Engineer: The target is a RelE/ParE family toxin of a type II toxin-antitoxin system, from Parabacteroides.

Target sequence: MAKIIEWTPTAQHNIEQITFFYQPLSSLYTAKLIRLLKASIDLLETNPQLGFVEPLLESCQVCFRSLVVGYYKIVYWIDRDIIYIAHIFDCRQSPDKLKEIAN

Starting nanobody, with both chains numbered sequentially: QVQLQESGGGLVQAGGSLRLSCAASGSISSINPMTWYRQAPGKQREWVATMLSSGRKKYASSVEGRFTLSRDNAKNTVYLQMNSLKPEDTAVYYCNLNDLDGNYWGQGTQVTVSS

Here is the predicted structure of the unmutated complex.
């Protein structure tokens, strides 16, 4: 059965920041990037374990998974029939910023 | 799908003001920044200003301090208040919505600033 995708407020903020940064530079690049991220997230509906278990978040009670798309990690977890998109993380940042997702 | 309609363009003397509107209809997601671009004859389209649904805004340096974005969420409409207009502001102004489900453009509205 297909899972339901739920966008957390943090993930919504992440995608808004990406678009806010790139729209002045190139509307075409922005559109392609957003479409790629969304298409990759939509694949999780029928492939919930497509992302790898996130080793930087293994100590968390929640089992986070990451799907790499270009320079970004789509960080998510699965709860029954729902996939929660926790972050869209720019991998060019310090890995320490990813660990902040735990709290 | 989303459809965009610009309005409020026209002819104005230098130093004057105009308010452009971009009305969106259809199904709009919560992640939908609205952007104004403009294109003068013989020039490439240039970015003017961007507004997030959260209300965060930024402007091109050429218009900052003169142009102001605002939003009426009940009407799904973004406004561009253009003050202290200059002849170099003469262009067709386009609004753009870059949504998770698509990239949408209006047909444009002409702004002409006479000296």
């Amino acid at each position: 059965m297909a899972k339901i995708i739920e966008w957390t407020p943090t993930a919504q903020h992440n995608i808004e920041q990406i678009t806010f940064f790139y729209q002045p530079l190139s509307s075409l690049y922005t559109a392609k990037l957003i479409r790629l991220l969304k298409a990759s997230i939509d694949l999780l509906e029928t492939n919930p374990q497509l992302g790898f278990v996130e080793p930087l978040l293994e100590s968390c009670q929640v089992c986070f998974r990451s799907l790499v798309v270009g320079y970004y990690k789509i960080v998510y977890w699965i709860d029954r029939d729902i996939i929660y998109i926790a972050h869209i993380f720019d991998c060019r940042q310090s890995p320490d910023k990813l660990k902040e997702i735990a709290n | 799908q989303v459809q965009l309609q610009e309005s409020g363009g026209g002819l104005v003397q230098a130093g004057g003001s105009l308010r452009l509107s971009c009305a969106a209809s259809g199904s709009i997601s919560s992640i939908n920044p609205m952007t104004w671009y403009r294109q003068a004859p013989g020039k490439q389209r240039e970015w003017v200003a961007t507004m997030l649904s959260s209300g965060r805004k930024k402007y091109a340096s050429s218009v900052e301090g003169r142009f102001t974005l605002s939003r009426d969420n009940a009407k799904n409409t973004v406004y561009l208040q253009m003050n202290s207009l200059k002849p170099e502001d003469t262009a067709v102004y386009y609004c753009n919505l870059n949504d998770l489900d698509g990239n949408y453009w209006g047909q444009g509205t002409q702004v002409t600033v006479s000296s």

Every structure and every verdict discussed here is computed, and none has been measured. The first round makes three substitutions in the binder's CDR2: S54T, R56K and K58T. How does the result compare with the starting design?

Analyst: The modelled interface deteriorates badly, so the starting design remains the parent. In it, Ser54 only grazes the target's Glu16. Arg56 hydrogen-bonds to Gln17 and lies against Phe20, while Lys58 also covers Phe20 and hydrogen-bonds to its backbone. With all three changed, the model no longer places the binder reliably. Thr58 is much shorter than lysine and may not reach as far, but the round can't separate the three.

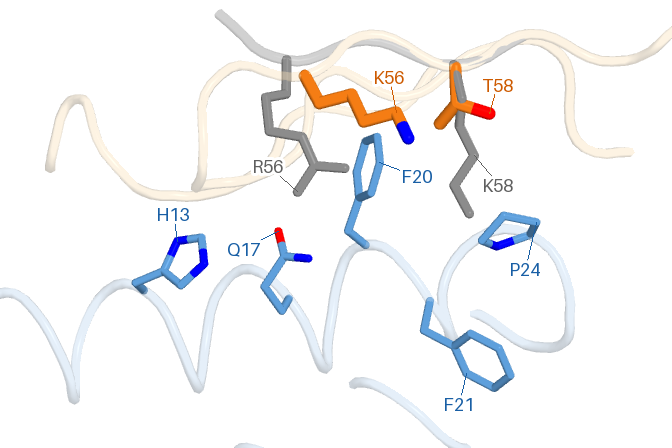
Close-up of K58T and R56K laid onto the earlier design's pose, with the old side chains gray, the new ones orange and target residues His13, Gln17, Phe20, Phe21 and Pro24 blue. Throughout, dashed lines are the polar contacts of just the one model drawn; the description keeps to bonds found in a majority of the models.

Engineer: The next round takes one residue from each loop: P33A in CDR1, K58I in CDR2 and D99I in CDR3. What happens?

Analyst: Again the modelled interface deteriorates by a wide margin, and the parent stands. Pro33 sits against the target's Thr19, Lys58 has the Phe20 contacts already described, and Asp99 comes only lightly near Ile34. The prediction offers no trustworthy pose for the variant. One likely factor is that isoleucine's side chain can't form the hydrogen bond that Lys58 makes to the backbone of Phe20.

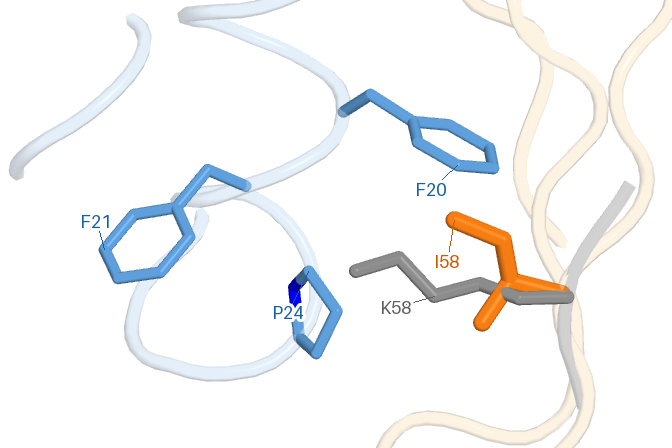
Close-up of K58I laid onto the earlier design's pose, with target residues Phe20, Phe21 and Pro24.

Engineer: Now T50A in CDR2 is combined with N98L and G102V in CDR3. Does the parent change?

Analyst: No. The modelled interface is far weaker with these three. In the parent, Thr50 lightly touches the target's Phe20 and Gln23, and Gly102 brushes Arg35. Asn98 does more, with a hydrogen bond to Gln23 and contact with Ala31. The variant's binding position is left unresolved. Leu98 has no polar group to offer Gln23, which may contribute, though the blame can't be assigned to one residue.

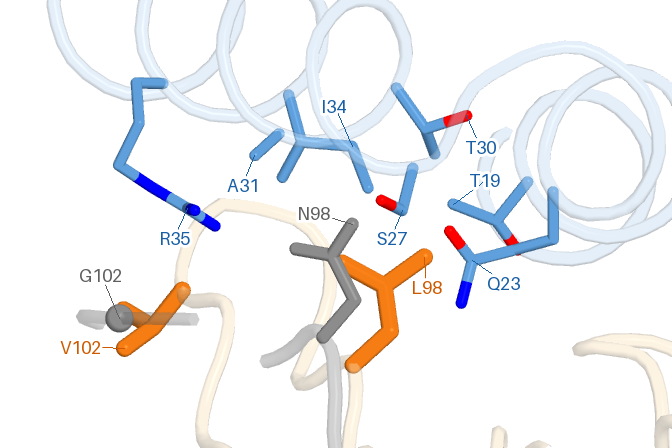
Close-up of N98L and G102V laid onto the earlier design's pose, with target residues Thr19, Gln23, Ser27, Thr30, Ala31, Ile34 and Arg35.

Engineer: Next come two neighbours in CDR3, L100D and D101L, which exchange a greasy and an acidic residue. What is the outcome?

Analyst: The modelled interface improves, and both substitutions are carried into a new parent. The contacts don't readily explain it. Leu100 had rested on the target's Trp7 and Lys38, and Asp101 had formed a salt bridge with Lys38. Now Asp100 only skims Arg35 and Lys38, and Leu101 holds no lasting contact. Elsewhere, the binder's Arg56 gains a hydrogen bond to His13 and a salt bridge with Glu16, while Ser53 loses its hydrogen bond to Glu16.

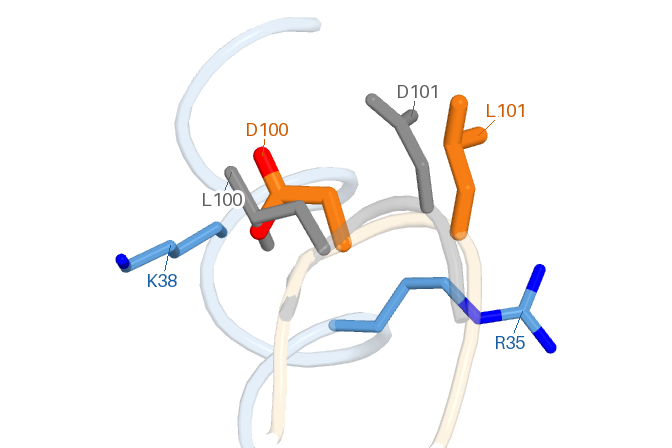
Close-up of L100D and D101L, with the old binder laid onto the new pose and target residues Arg35 and Lys38.

Engineer: From that parent, the round is P33S in CDR1, K58Y in CDR2 and L101D in CDR3. Better or worse?

Analyst: Much worse: the modelled interface collapses, and the parent is kept. Before the change, Pro33 and Leu101 have no lasting target contact, and Lys58 lies against Phe20. Afterwards there is no dependable placement to inspect. L101D does leave three acids in a row, Asp99, Asp100 and Asp101, and their mutual repulsion is a possible cause, though an unproven one.

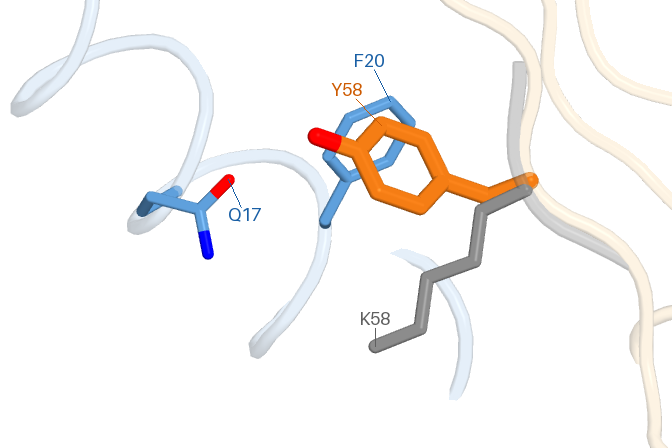
Close-up of K58Y laid onto the earlier design's pose, with target residues Gln17 and Phe20.

Engineer: P33S and K58Y appear again, this time with D100L, while Leu101 stays. What do the predictions say?

Analyst: This time the modelled interface improves, and all three substitutions join the parent. Ser33 makes only light contact with the target's Thr19 and Gln23. Tyr58 does much more: it hydrogen-bonds to the backbone of Thr19 and Phe20 and covers Phe20 and Pro24. Leu100 is back against Trp7 and Lys38. Arg56 loses its links to His13 and Glu16, so those weren't essential. Tyrosine probably suits this patch because it is both aromatic and polar, but the gain belongs to the set.

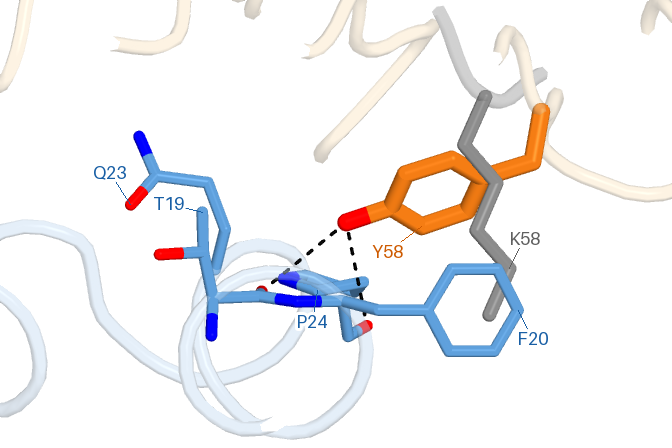
Close-up of K58Y, with target residues Thr19, Phe20, Gln23 and Pro24.

Engineer: The following round has S54R and Y58L in CDR2 and L100E in CDR3. Where does that leave the binder?

Analyst: On a different part of the target, with a modelled interface that deteriorates greatly. The parent is unchanged. There, Ser54 hydrogen-bonds to Glu16 through both its backbone and its side chain, but Arg54 finds no stable partner. Leu58 moves to Phe52 and Pro55, and Glu100 lies against Tyr71. A plausible reason is that leucine keeps Tyr58's greasiness but not its ability to hydrogen-bond, though three changes came together.

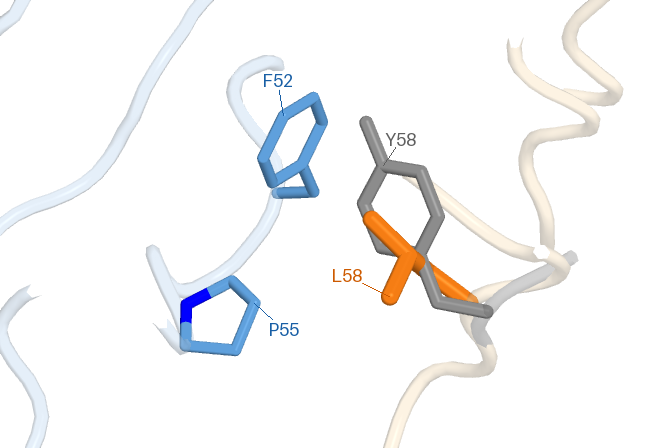
Close-up of Y58L, with the old binder laid onto the new pose and target residues Phe52 and Pro55.

Engineer: Now T35Q in CDR1 goes with R56G and Y58I in CDR2. Does this set hold the site?

Analyst: Not according to the predictions, which show a severe deterioration of the modelled interface and no reliable pose. The parent therefore stays. In it, Thr35 hydrogen-bonds to the target's Gln23 and touches it, Arg56 lies along Phe20, and Tyr58 holds Thr19, Phe20 and Pro24. Gly56 has no side chain to cover Phe20, which may be part of the loss, alongside the missing tyrosine.

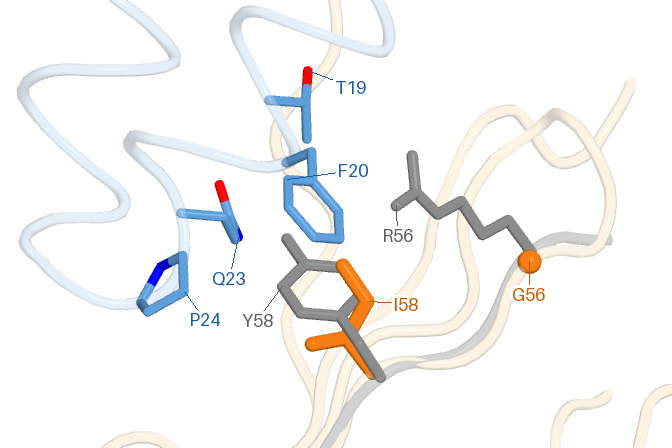
Close-up of Y58I and R56G laid onto the earlier design's pose, with target residues Thr19, Phe20, Gln23 and Pro24.

Engineer: A pair follows: S33D in CDR1 and D99E in CDR3. Both residues are acidic afterwards. What is the effect?

Analyst: The modelled interface deteriorates heavily, and neither substitution is kept. The contacts give little explanation for so large a drop. Ser33 only lightly meets the target's Thr19 and Gln23, and Asp99 is just within reach of Ile34. D99E preserves the charge and adds a little length, whereas S33D brings in a new negative charge. That makes S33D the more drastic change, but the pair was never split.

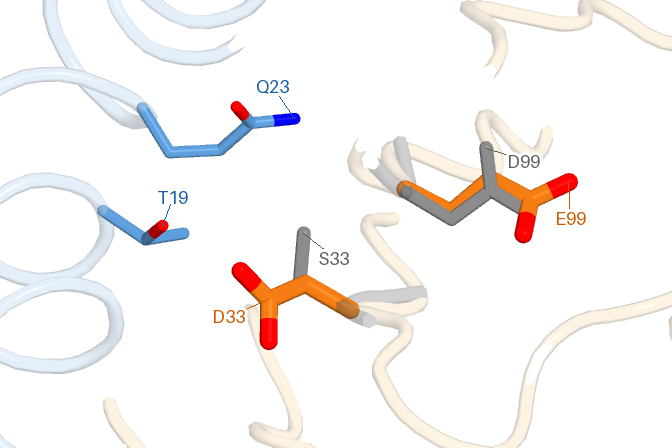
Close-up of S33D and D99E laid onto the earlier design's pose, with target residues Thr19 and Gln23.

Engineer: The parent next takes T35D in CDR1 with L52F and S53L in CDR2. How does it fare?

Analyst: Poorly, with a large deterioration in the modelled interface, so the parent is retained. It has Thr35 bonded to the target's Gln23, Leu52 against Glu16 and Thr19, and Ser53 hydrogen-bonded to Glu16. None of these contacts can be traced in the variant, whose placement is uncertain. Phe52 is bulkier than leucine and may fit less well, but the other two substitutions are equally open to suspicion.

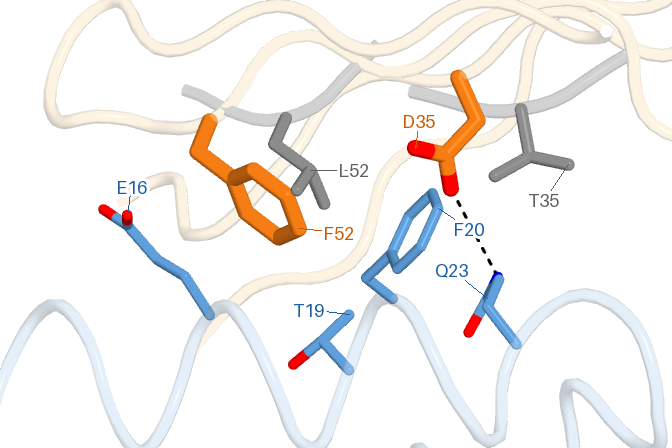
Close-up of L52F and T35D, with target residues Glu16, Thr19, Phe20 and Gln23.

Engineer: Position 52 changes again, this time L52R together with T50M, both in CDR2. Any different?

Analyst: The direction is the same: the modelled interface is much worse, and the parent survives. Thr50 has only slight contact with the target's Gln23, while Leu52 sits against Glu16 and Thr19. An arginine at 52 could in principle attract Glu16, yet the model finds no convincing pose. Perhaps placing a charge where a greasy side chain sat costs more than it returns.

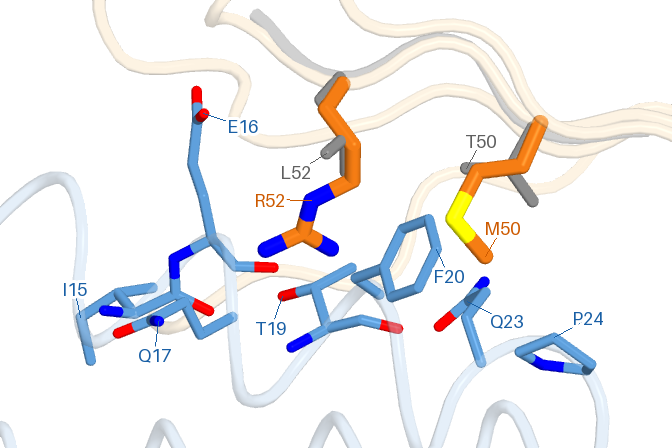
Close-up of L52R and T50M laid onto the earlier design's pose, with target residues Ile15, Glu16, Gln17, Thr19, Phe20, Gln23 and Pro24.

Engineer: What about L52Q in CDR2 with N96Q in CDR3? Glutamine is uncharged and close to leucine in size.

Analyst: The modelled interface still deteriorates sharply, leaving the parent in place. Leu52 has the contacts just described, and Asn96 hydrogen-bonds to the target's Gln23 and Ser27. With both changed, the binding position is lost. Since Gln52 is similar in size to leucine, its polarity may be what fails there, but N96Q also lengthens a side chain that was making two hydrogen bonds.

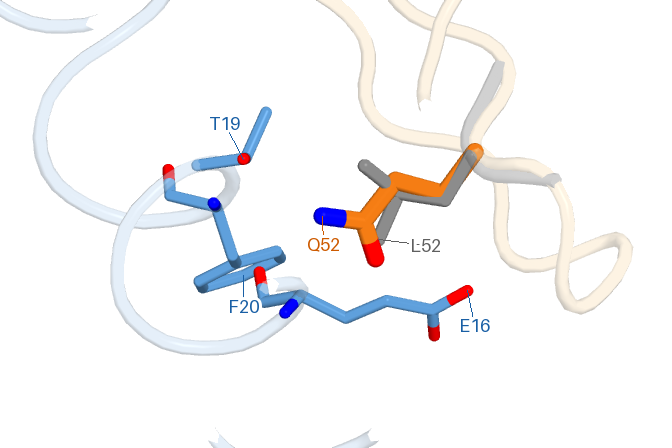
Close-up of L52Q laid onto the earlier design's pose, with target residues Glu16, Thr19 and Phe20.

Engineer: One substitution per loop now: I31F in CDR1, S54D in CDR2 and L100I in CDR3. What is the verdict?

Analyst: A marked deterioration of the modelled interface; the parent does not move. Ile31 nestles among the target's Trp7, Gln12 and Ile15, Ser54 hydrogen-bonds to Glu16, and Leu100 meets Trp7 and Lys38. The variant yields no settled pose. I31F and L100I keep greasy side chains, whereas S54D sets a negative charge beside the negative Glu16, so repulsion there is a reasonable suspicion.

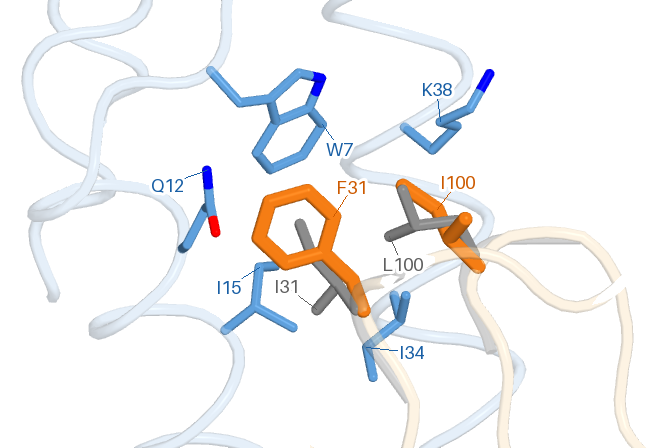
Close-up of L100I and I31F laid onto the earlier design's pose, with target residues Trp7, Gln12, Ile15, Ile34 and Lys38.

Engineer: S54D returns, now paired with N103R in CDR3. Does the new partner matter?

Analyst: Not enough to help: the modelled interface is again far worse, and the parent carries on. Asn103 hydrogen-bonds to the target's Ser27 and touches Ala31, and arginine is much larger than the asparagine it replaces. No firm placement emerges. The result is consistent with Asp54 being repelled by Glu16, but Arg103 could equally be at fault.

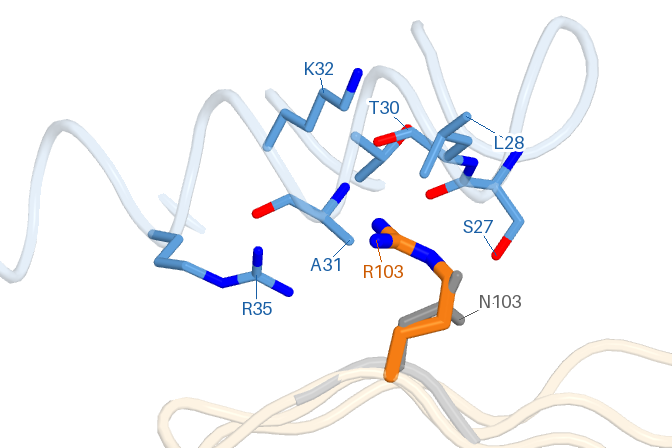
Close-up of N103R laid onto the earlier design's pose, with target residues Ser27, Leu28, Thr30, Ala31, Lys32 and Arg35.

Engineer: Two adjacent CDR3 residues change next, N98G and D99W. One loses its side chain and the other gains a large one. What follows?

Analyst: The modelled interface suffers a steep deterioration, so the parent is still the reference. Asn98 contributes a hydrogen bond to the target's Gln23 and contact with Ala31, and Asp99 is only loosely near Ile34. Gly98 has no side chain to supply either contact, which probably hurts. Whether Trp99 adds to the damage is unclear, because the model gives no stable position for it.

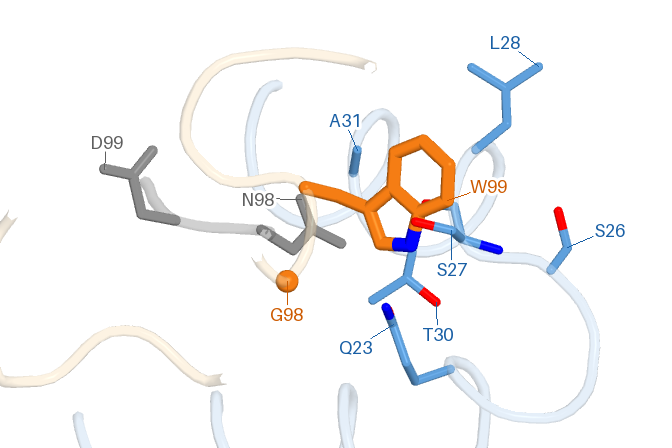
Close-up of D99W and N98G laid onto the earlier design's pose, with target residues Gln23, Ser26, Ser27, Leu28, Thr30 and Ala31.

Engineer: N98H and L100M, also in CDR3, look milder. Are they?

Analyst: Not in the predictions. The modelled interface deteriorates strongly, and the parent holds. His98 remains polar but is larger than asparagine, while Met100 remains greasy but is more flexible than leucine. The parent's contacts with Gln23 and Ala31 at 98, and with Trp7 and Lys38 at 100, can't be followed into the variant. Size at 98 is one possible reason, and nothing here isolates it.

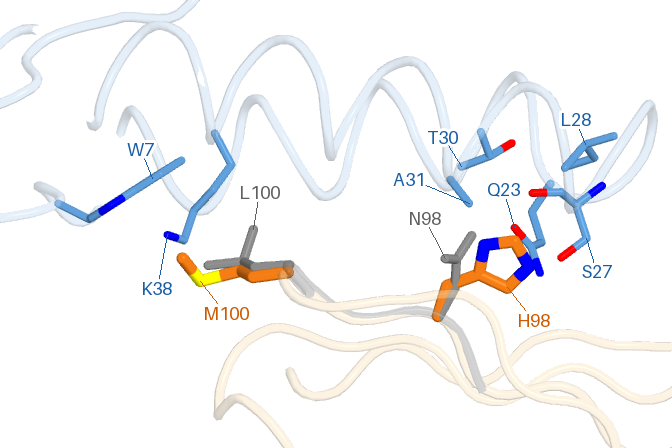
Close-up of N98H and L100M laid onto the earlier design's pose, with target residues Trp7, Gln23, Ser27, Leu28, Thr30, Ala31 and Lys38.

Engineer: Three CDR3 substitutions come together: L101D, G102A and N103D. What changes?

Analyst: The modelled interface improves, and the trio enters the parent. Leu101 had only grazed the target's Arg35 and Lys38, whereas Asp101 forms a salt bridge with Lys38, despite lying near the like-charged Asp42. Ala102 has no lasting contact. Asp103 keeps Ala31 but gives up the bond to Ser27, and Asn98 loses its bond to Gln23. Leu100 now reaches Ile34. The opposite charges at 101 and Lys38 are the likeliest help, though the three substitutions weren't tested apart.

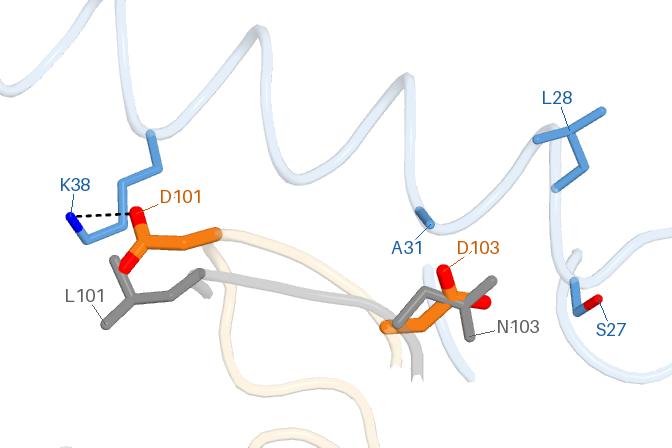
Close-up of N103D and L101D, with target residues Ser27, Leu28, Ala31 and Lys38.

Engineer: On this parent, S53G and Y58N in CDR2 are joined by L100E in CDR3. What is the result?

Analyst: The modelled interface deteriorates greatly, and the parent is kept. Here the contacts can be compared. Asn58 still touches Phe20 but loses Pro24 and the hydrogen bonds to the backbone of Thr19 and Phe20. Glu100 only skims Arg35 and Lys38, Gly53 drops a slight contact with Glu16, and Asp101 loses its salt bridge with Lys38. Asparagine is smaller than tyrosine and not aromatic, which may explain the thinner hold at 58.

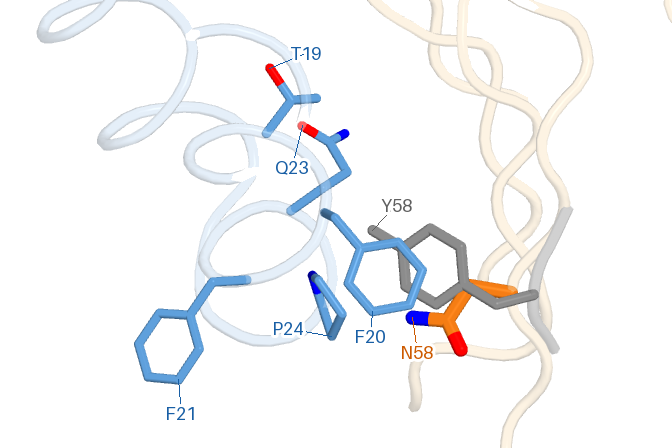
Close-up of Y58N, with target residues Thr19, Phe20, Phe21, Gln23 and Pro24.

Engineer: Large aromatic residues arrive in the next round: S54Y in CDR2, with L100W and D101W in CDR3. Do they strengthen the binder?

Analyst: They add contact, yet the modelled interface is far worse and the parent remains. Tyr54 swaps Ser54's hydrogen bond to Glu16 for contact and a hydrogen bond with Gln12. Trp100 spreads over Trp7, Ile15, Ile34 and Lys38, and Trp101 touches Lys38, Ala39 and Asp42. What disappears is the salt bridge from Asp101 to Lys38. Losing that charge pairing may outweigh the extra surface, although the contacts alone don't settle it.

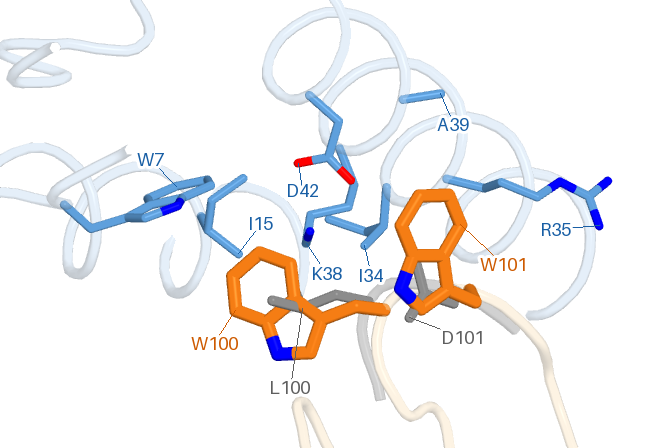
Close-up of L100W and D101W, with target residues Trp7, Ile15, Ile34, Arg35, Lys38, Ala39 and Asp42.

Engineer: Which design is best overall, and how does it differ from the starting one?

Analyst: It is the parent formed by L101D, G102A and N103D. Its modelled interface is far better than the starting design's. Positions 100 and 101 have returned to their original leucine and aspartate, so the net differences are P33S, K58Y, G102A and N103D.

Best design: QVQLQESGGGLVQAGGSLRLSCAASGSISSINSMTWYRQAPGKQREWVATMLSSGRKYYASSVEGRFTLSRDNAKNTVYLQMNSLKPEDTAVYYCNLNDLDADYWGQGTQVTVSS

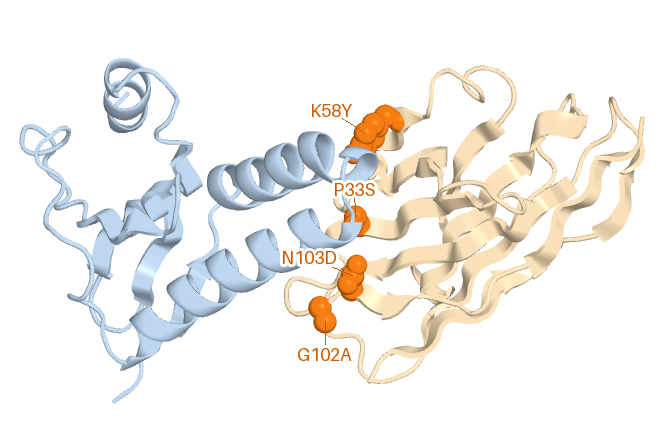
The whole final complex, with the target pale blue, the binder pale orange and the side chains that differ from the start shown as orange spheres.

Engineer: What does this target want from a binder, then?

Analyst: The predictions favor tyrosine at 58, where it covers the target's Phe20 and Pro24 and hydrogen-bonds to the backbone of Thr19 and Phe20. Threonine, isoleucine, leucine and asparagine all appeared there in losing sets. Tyrosine itself lost once, beside the Asp99 to Asp101 run of acids, so its surroundings matter.

Around Glu16, the model favors leucine at 52 and a small polar serine at 54. Phenylalanine, arginine and glutamine at 52 all came in losing rounds, as did threonine, arginine, aspartate and tyrosine at 54. An acid at 54 looks especially doubtful so close to Glu16. Nearby, Arg56 covers Phe20, and neither lysine nor glycine replaced it successfully.

For Gln23, threonine at 35 and asparagine at 96 supply hydrogen bonds, and no replacement tried at either position was kept. The framework helps too, with Tyr37 on Gln23 and Ser27, Trp47 on Pro24 and Trp105 on Ser27. None of those three was varied.

In CDR3, the favored pattern is leucine at 100 against Ile34 and Lys38, then aspartate at 101 paired with Lys38. Aspartate at 100 was tolerated once, but glutamate, isoleucine, methionine and tryptophan there all sat in losing sets. Leucine at 101 was also workable for a time, so the salt bridge looks helpful rather than indispensable. At 103, aspartate against Ala31 is favored, while arginine came in a losing pair.

The things to avoid are a greasy or shortened side chain at 58, a charge at 52, an acid beside Glu16, and extra aromatic bulk that costs the pairing with Lys38. Nearly all of these substitutions were made in groups, so each lesson is a lean in the predictions, not a proven rule.